Designing a minibinder against a Clostridium BRO family protein

The surface covered by this binder, on a BRO family protein from Clostridium, ran from a group of strands across to neighbouring helices. It combined nonpolar side chains with charged and polar ones.

Target sequence: MKNNLLTKMTEFEGQKVEIIIEENVLFELYSTGMALGYIKKNNIGKIYPQKDRIDKIIKNAEITPCVHGVHTYLTEDMLYDFMLESRTEKCKKFIN

The minibinder had 63 residues and laid two helices against that surface.

Starting sequence: MSEEEKEEKRRRRLLHLLEALKEMREGFEAELNDSNASPEYKEILRQQIRFIRFMEEEIKRML

Here is the predicted structure of the unmutated complex.
């Protein structure tokens, strides 16, 4: 079984993004969210997804992600909706 | 389904995704030209455009 044809790990601006290539191309939710800036660091400097913010975007955009086992994925249409909602979310955080 | 049919179906999915990403990027680039947007909004939009351009290139390499 060759894993390179079914799954691709790529890196955008220091953040790894998981893509699954089967009959549909899917973007793993939390790695994609990290690539889009939803990161946090712990005390040791290890980087994690800001899951609360990512999940709230999913809820507010009314996205129903694809679930495969323990992982959650977006189609390109869902990615588009995520990015639109993310702009609103980020602008609210910068408005004080 | 034969290996040849699986590869053709994968290629069509990748080409479909590439076209969708291009349309998404072009729409975001047009929005970036809105002169009334705040600097913070424009920076978020530029980052999203960079992400889409990067993904377009990655998908092209898979073809």
């Amino acid at each position: 079984m060759k894993n390179n044809l079914l799954t691709k790990m790529t890196e955008f601006e220091g953040q790894k993004v998981e893509i699954i290539i089967e009959e549909n191309v899917l973007f793993e939710l939390y790695s994609t969210g990290m690539a889009l800036g939803y990161i946090k660091k712990n005390n040791i400097g290890k980087i994690y997804p800001q899951k609360d913010r990512i999940d709230k975007i999913i809820k507010n955009a009314e996205i129903t992600p694809c679930v495969h086992g323990v992982h959650t994925y977006l189609t390109e249409d869902m990615l588009y909706d995520f990015m639109l909602e993310s702009r609103t979310e980020k602008c609210k955080k910068f408005i004080n | 389904m034969s290996e040849e049919e699986k590869e053709e179906k994968r290629r069509r999915r990748l080409l479909h995704l590439l076209e969708a990403l291009k349309e998404m990027r072009e729409g975001f680039e047009a929005e970036l030209n809105d002169s009334n947007a705040s600097p913070e909004y424009k920076e978020i939009l530029r980052q999203q455009i960079r992400f889409i351009r990067f993904m377009e290139e990655e998908i092209k390499r898979m073809l």

All structures, and all judgments of whether binding rose, fell or held, were computed rather than measured. Each step mutated the baseline, meaning the best design so far.

Following E40Q, in the first step, the binder was predicted to bind about as tightly as the starting design. Glu40, in the second helix, had no steady contact, whereas glutamine hydrogen-bonded to the backbone of target Lys90 and touched target Phe94. The added contacts brought no clear benefit, and the mutation was dropped.

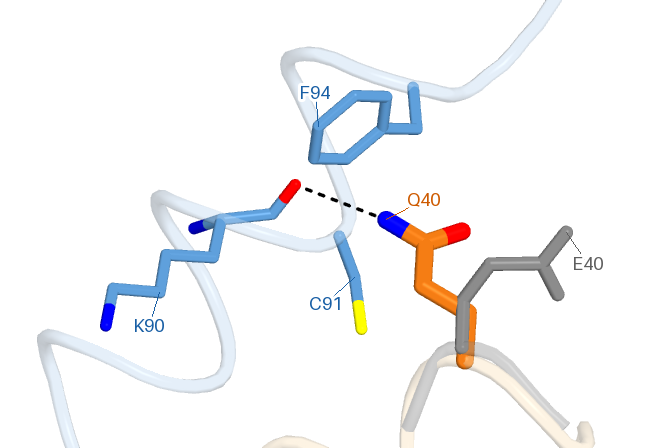
E40Q near target Lys90, Cys91 and Phe94, with the old side chain in gray, the new in orange and target residues in blue. Throughout, dashed lines are the polar contacts of just the one model drawn; some don't hold up in repeat predictions, and the text doesn't count them.

Against the baseline, the L17M/F28D/I44V/F51M variant lost heavily on predicted affinity. It could not be placed reliably, so only the old contacts offered clues. Binder Phe28 had rested on target Tyr80, Met83, Leu84 and Arg87, and binder Phe51 on target Phe12, Ala35, Leu36 and Leu79. Removing both rings and putting a charge beside largely nonpolar residues probably hurt.

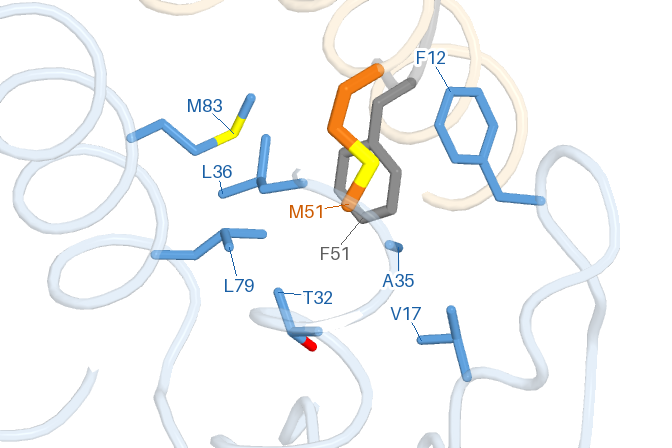
F51M among target Phe12, Ala35, Leu36 and Leu79.

In the next step, R13N/Q48V/R50K/F51V seemed in the model to bind far less strongly than the baseline. Valine could not make the hydrogen bonds that binder Gln48 had formed with target Arg87 and the Met83 backbone, and the small Val51 no longer reached target Ala35 or Leu79. Binder Asn13 lost a backbone hydrogen bond to target Glu23, while Lys50 kept the salt bridge to target Glu13. The whole binder shifted, further obscuring each mutation's share.

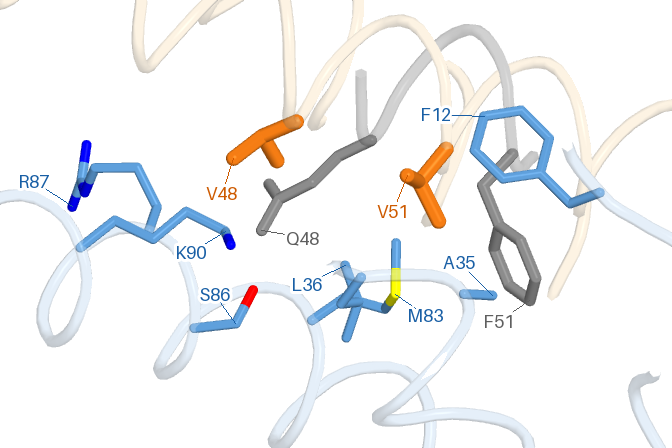
F51V and Q48V with target Phe12, Leu36, Met83 and Arg87.

The L14Y/F28I/Q47R/R50K variant was expected to lose much of its affinity. Binder Arg47 and Lys50 both formed salt bridges with target Glu13, and Tyr14 settled on target Val25. However, Ile28 gave up most of the old ring's packing, and binder Met55 and Met62 lost contact with target Val17 and Lys8, respectively. The extra charge pair apparently could not offset the other changes.

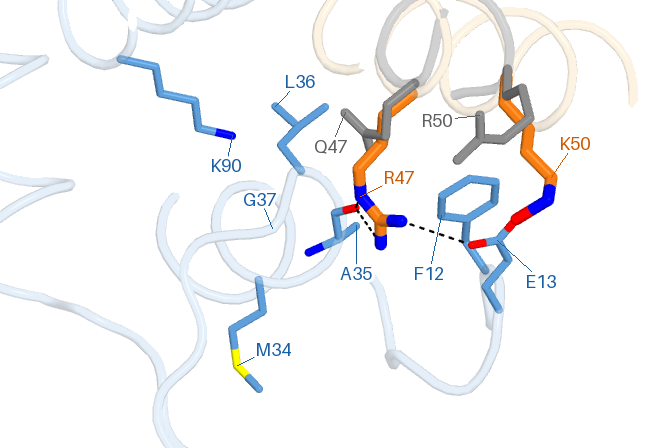
Q47R and R50K near target Phe12, Glu13, Ala35 and Leu36.

For the F54H variant, predicted affinity improved, and it became the baseline. Phe54, in the binder's second helix, had lain against Thr10, Glu11 and Phe12 of a target strand. Histidine kept a ring against Phe12 while hydrogen-bonding to Thr10 and the backbone of Glu11. A ring bearing polar nitrogens probably suited this partly polar strand better than a hydrocarbon ring.

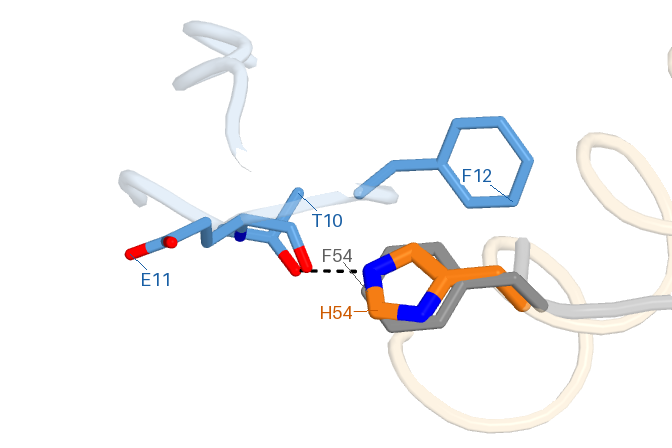
F54H beside target Thr10, Glu11 and Phe12.

When Q47F was introduced, the modelled complex was about as tight as before. Binder Gln47 had hydrogen-bonded to the backbone of target Ala35 and touched target Leu36. Phenylalanine exchanged that bond for contact with target Phe12, apparently an even trade, and the baseline stayed.

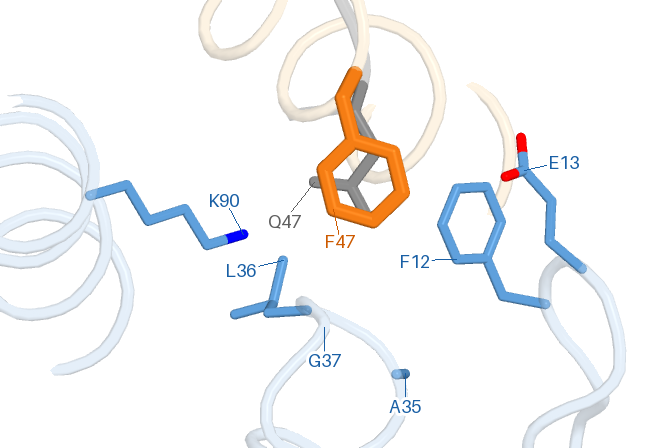
Q47F near target Phe12, Ala35 and Leu36.

Following R10K/Y41I/L45Y/E58D, the binder was predicted to bind less tightly. Binder Ile41 still touched target Cys91 but lost tyrosine's hydrogen bond and packing with target Arg87. That loss may have mattered, although binder Tyr45 now leaned on the same arginine, Lys10 met target Ile21 and Asp58 hydrogen-bonded to target Thr10. The contacts did not settle the cause.

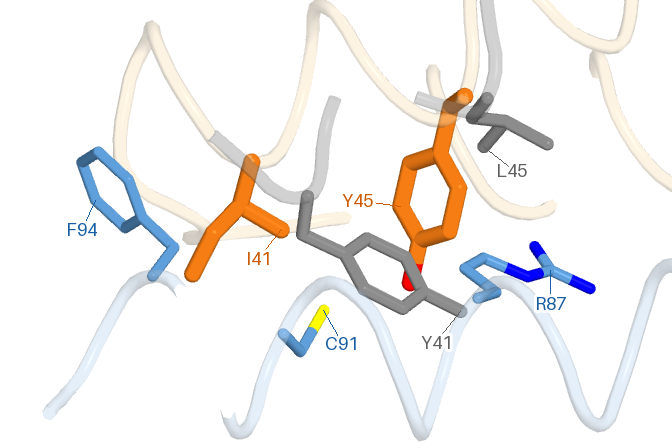
Y41I and L45Y with target Arg87, Cys91 and Phe94.

Against the baseline, L17F/Y41F/L45A/F51H lost by a wide margin on computed affinity, and no dependable bound structure emerged. Phenylalanine at binder position 41 lacked the hydroxyl for bonding to target Arg87. Histidine at 51 introduced a polar ring where the target offered nonpolar side chains, plausibly a poorer setting than at 54, although this step did not isolate it.

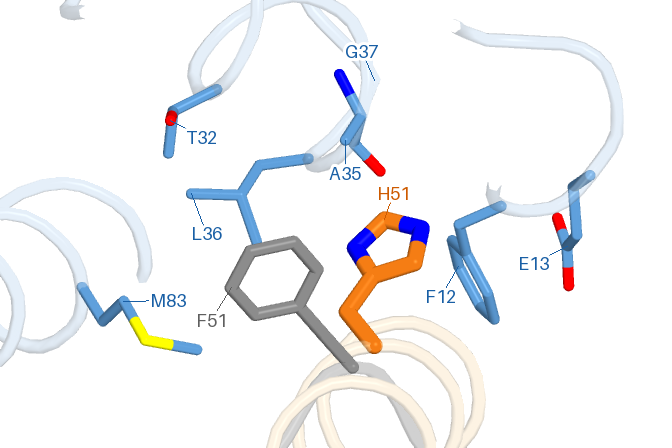
F51H among target Phe12, Ala35, Leu36 and Met83.

The K9E/R13I/L17G/Q47F variant seemed in the model to bind more strongly, and all four mutations entered the baseline. In the binder's first helix, Glu9 made no lasting contact, while Ile13 traded a backbone hydrogen bond for packing against target Ile21, Glu23 and Asn24. Gly17 surrendered most of leucine's contacts, but binder Leu21, Ile59 and Met62 newly reached target Phe27, Val25 and Ile19, respectively. Perhaps removing bulk let the helices settle differently. Binder Phe47 again met target Phe12 and Leu36; since it had only tied alone, the gain probably required at least one other mutation.

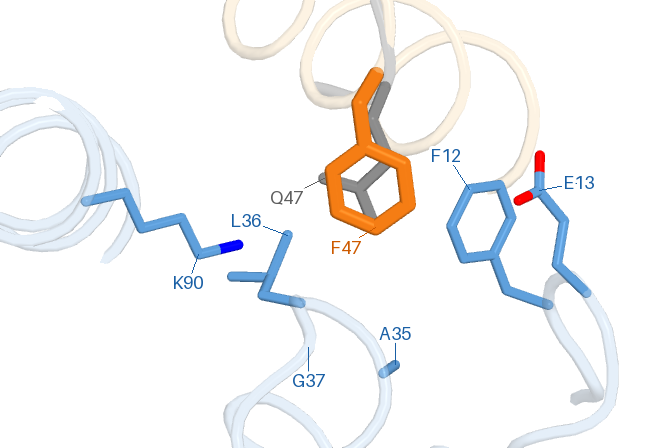
Q47F with target Phe12, Glu13, Ala35 and Leu36.

The F28I variant was expected to keep roughly the affinity of this new baseline, and was not adopted. Binder Phe28 had covered target Tyr80, Met83 and Leu84, whereas isoleucine only grazed Met83 and Arg87. The ring thus looked dispensable here, a caution against blaming F28I alone for the earlier loss.

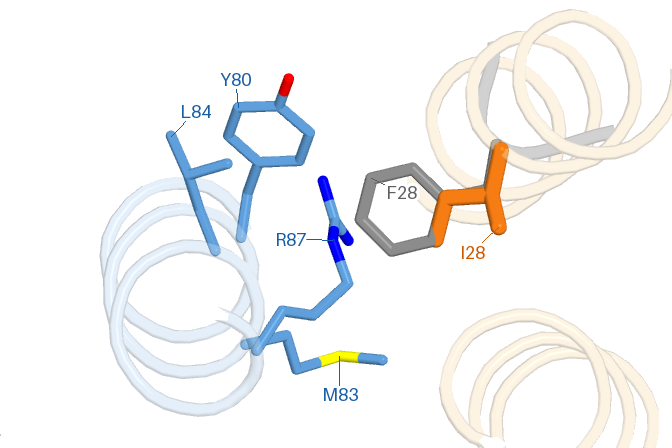
F28I facing target Tyr80, Met83, Leu84 and Arg87.

For I13A, predicted affinity held steady, leaving the baseline unchanged. Alanine retained contact with target Asn24 but not Ile21 or Glu23, suggesting that isoleucine's extra packing contributed little.

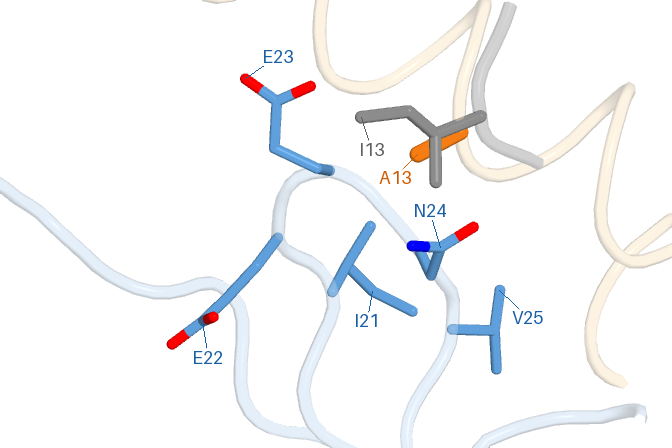
I13A beside target Ile21, Glu23 and Asn24.

When Y41M was introduced, the computed binding was little different, and tyrosine stayed. Methionine lost the hydrogen bond to target Arg87 but still lay against both Arg87 and Cys91. Packing along the arginine, which isoleucine had lacked, may have mattered more than the bond.

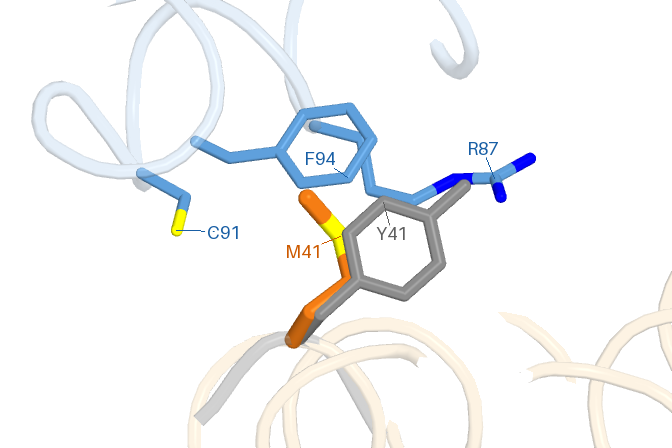
Y41M near target Arg87, Cys91 and Phe94.

Following I13Y/M24W/Q48G/F51V, the binder was predicted to bind far less tightly, and its placement became uncertain. Glycine removed binder Gln48's hydrogen-bonding side chain and may have loosened the helix, while valine removed the Phe51 ring. Tryptophan also added bulk where binder Met24 had met target Tyr80.

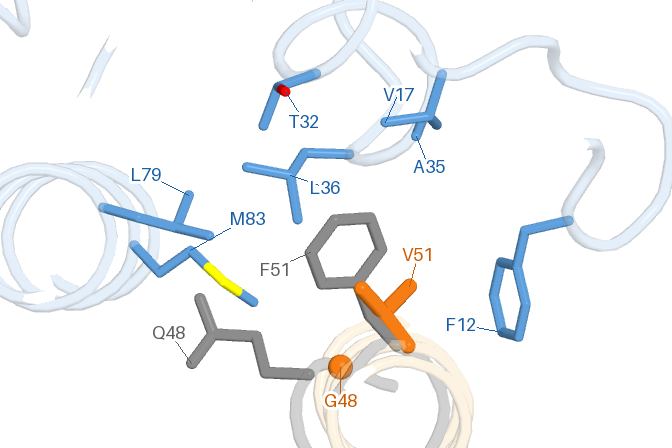
F51V and Q48G with target Phe12, Leu36, Leu79 and Met83.

Against the baseline, L14F/E40A/Q48L/I52V lost on predicted affinity. Binder Phe14 reached target Leu6, Ala40 touched target Phe94, and Val52 remained on target Met83. Binder Leu48 preserved packing with target Met83 and Arg87 but neither hydrogen bond. This hinted that glutamine's amide mattered, though some packing elsewhere also disappeared.

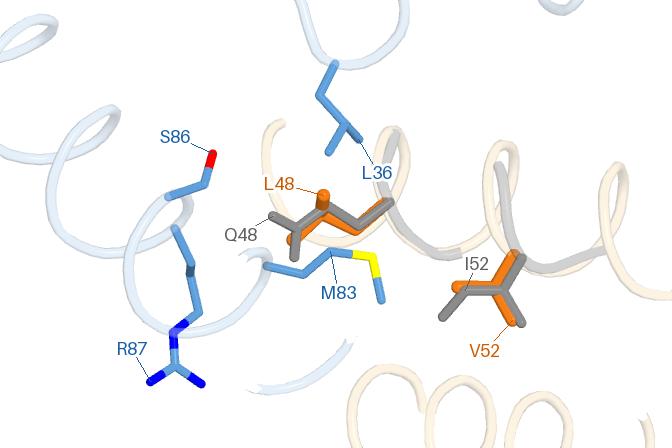
Q48L and I52V near target Leu36, Met83 and Arg87.

R10L seemed in the model to bind about as strongly as the baseline, and was not kept. Binder Arg10 had only brushed target Ile21, while leucine rested on both Ile21 and Leu6. Binder Met62 lost contact with target Ile19, possibly cancelling any benefit.

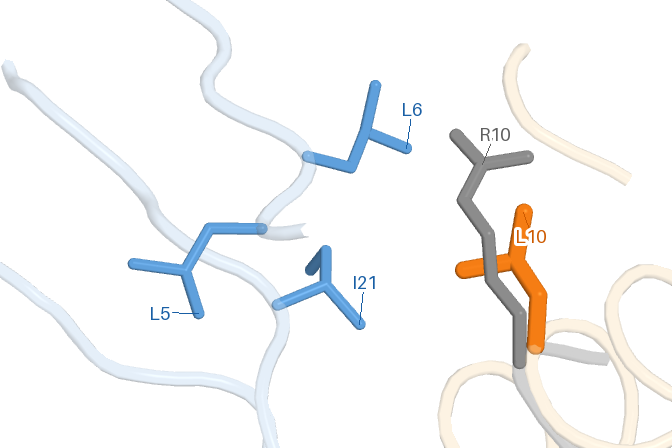
R10L beside target Leu5, Leu6 and Ile21.

The E7D variant was expected to keep about the baseline's affinity, and was also set aside. Neither acidic side chain at binder position 7 made a stable contact with the target.

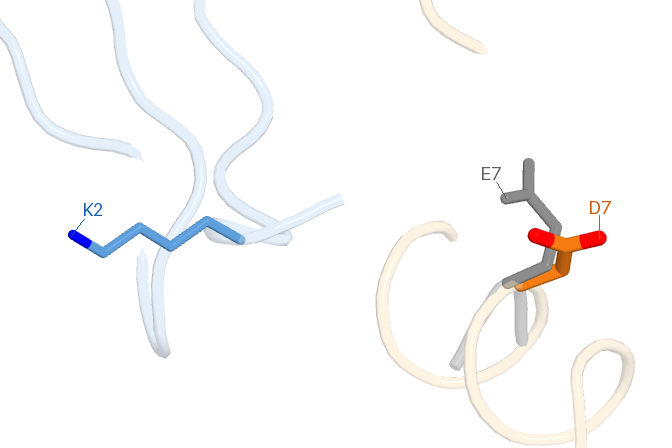
E7D with target Lys2.

The best design was therefore K9E/R13I/L17G/Q47F/F54H, predicted to bind far better than the start, with a confidently modelled interface.

Final sequence: MSEEEKEEERRRILLHGLEALKEMREGFEAELNDSNASPEYKEILRFQIRFIRHMEEEIKRML

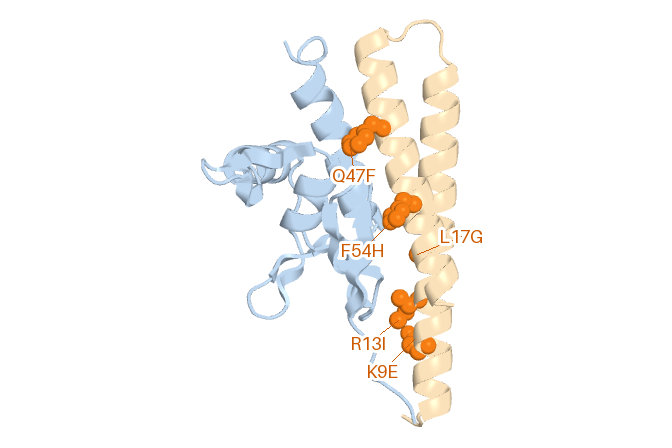
The final complex, with the target in pale blue, the binder in pale orange and side chains differing from the start as orange spheres.

Overall, the predictions favored an interface carried mainly by the binder's second helix. The clearest preference was for histidine at 54, hydrogen-bonding to the target strand at Thr10 and Glu11. They also favored a large nonpolar ring at 51, against target Phe12, Ala35, Leu36 and Leu79, and glutamine at 48, bonded to target Met83 and Arg87. Every variant replacing either fared worse, though always alongside other mutations. Binder position 41 accepted tyrosine or methionine along target Arg87, while positions 10, 13, 28, 40 and 47 tolerated the single substitutions tried, and glycine at 17 was favored only as part of a group. The changes to avoid appeared to be shrinking Phe51 or making it polar, removing the Gln48 amide, and possibly placing a charge at binder position 28.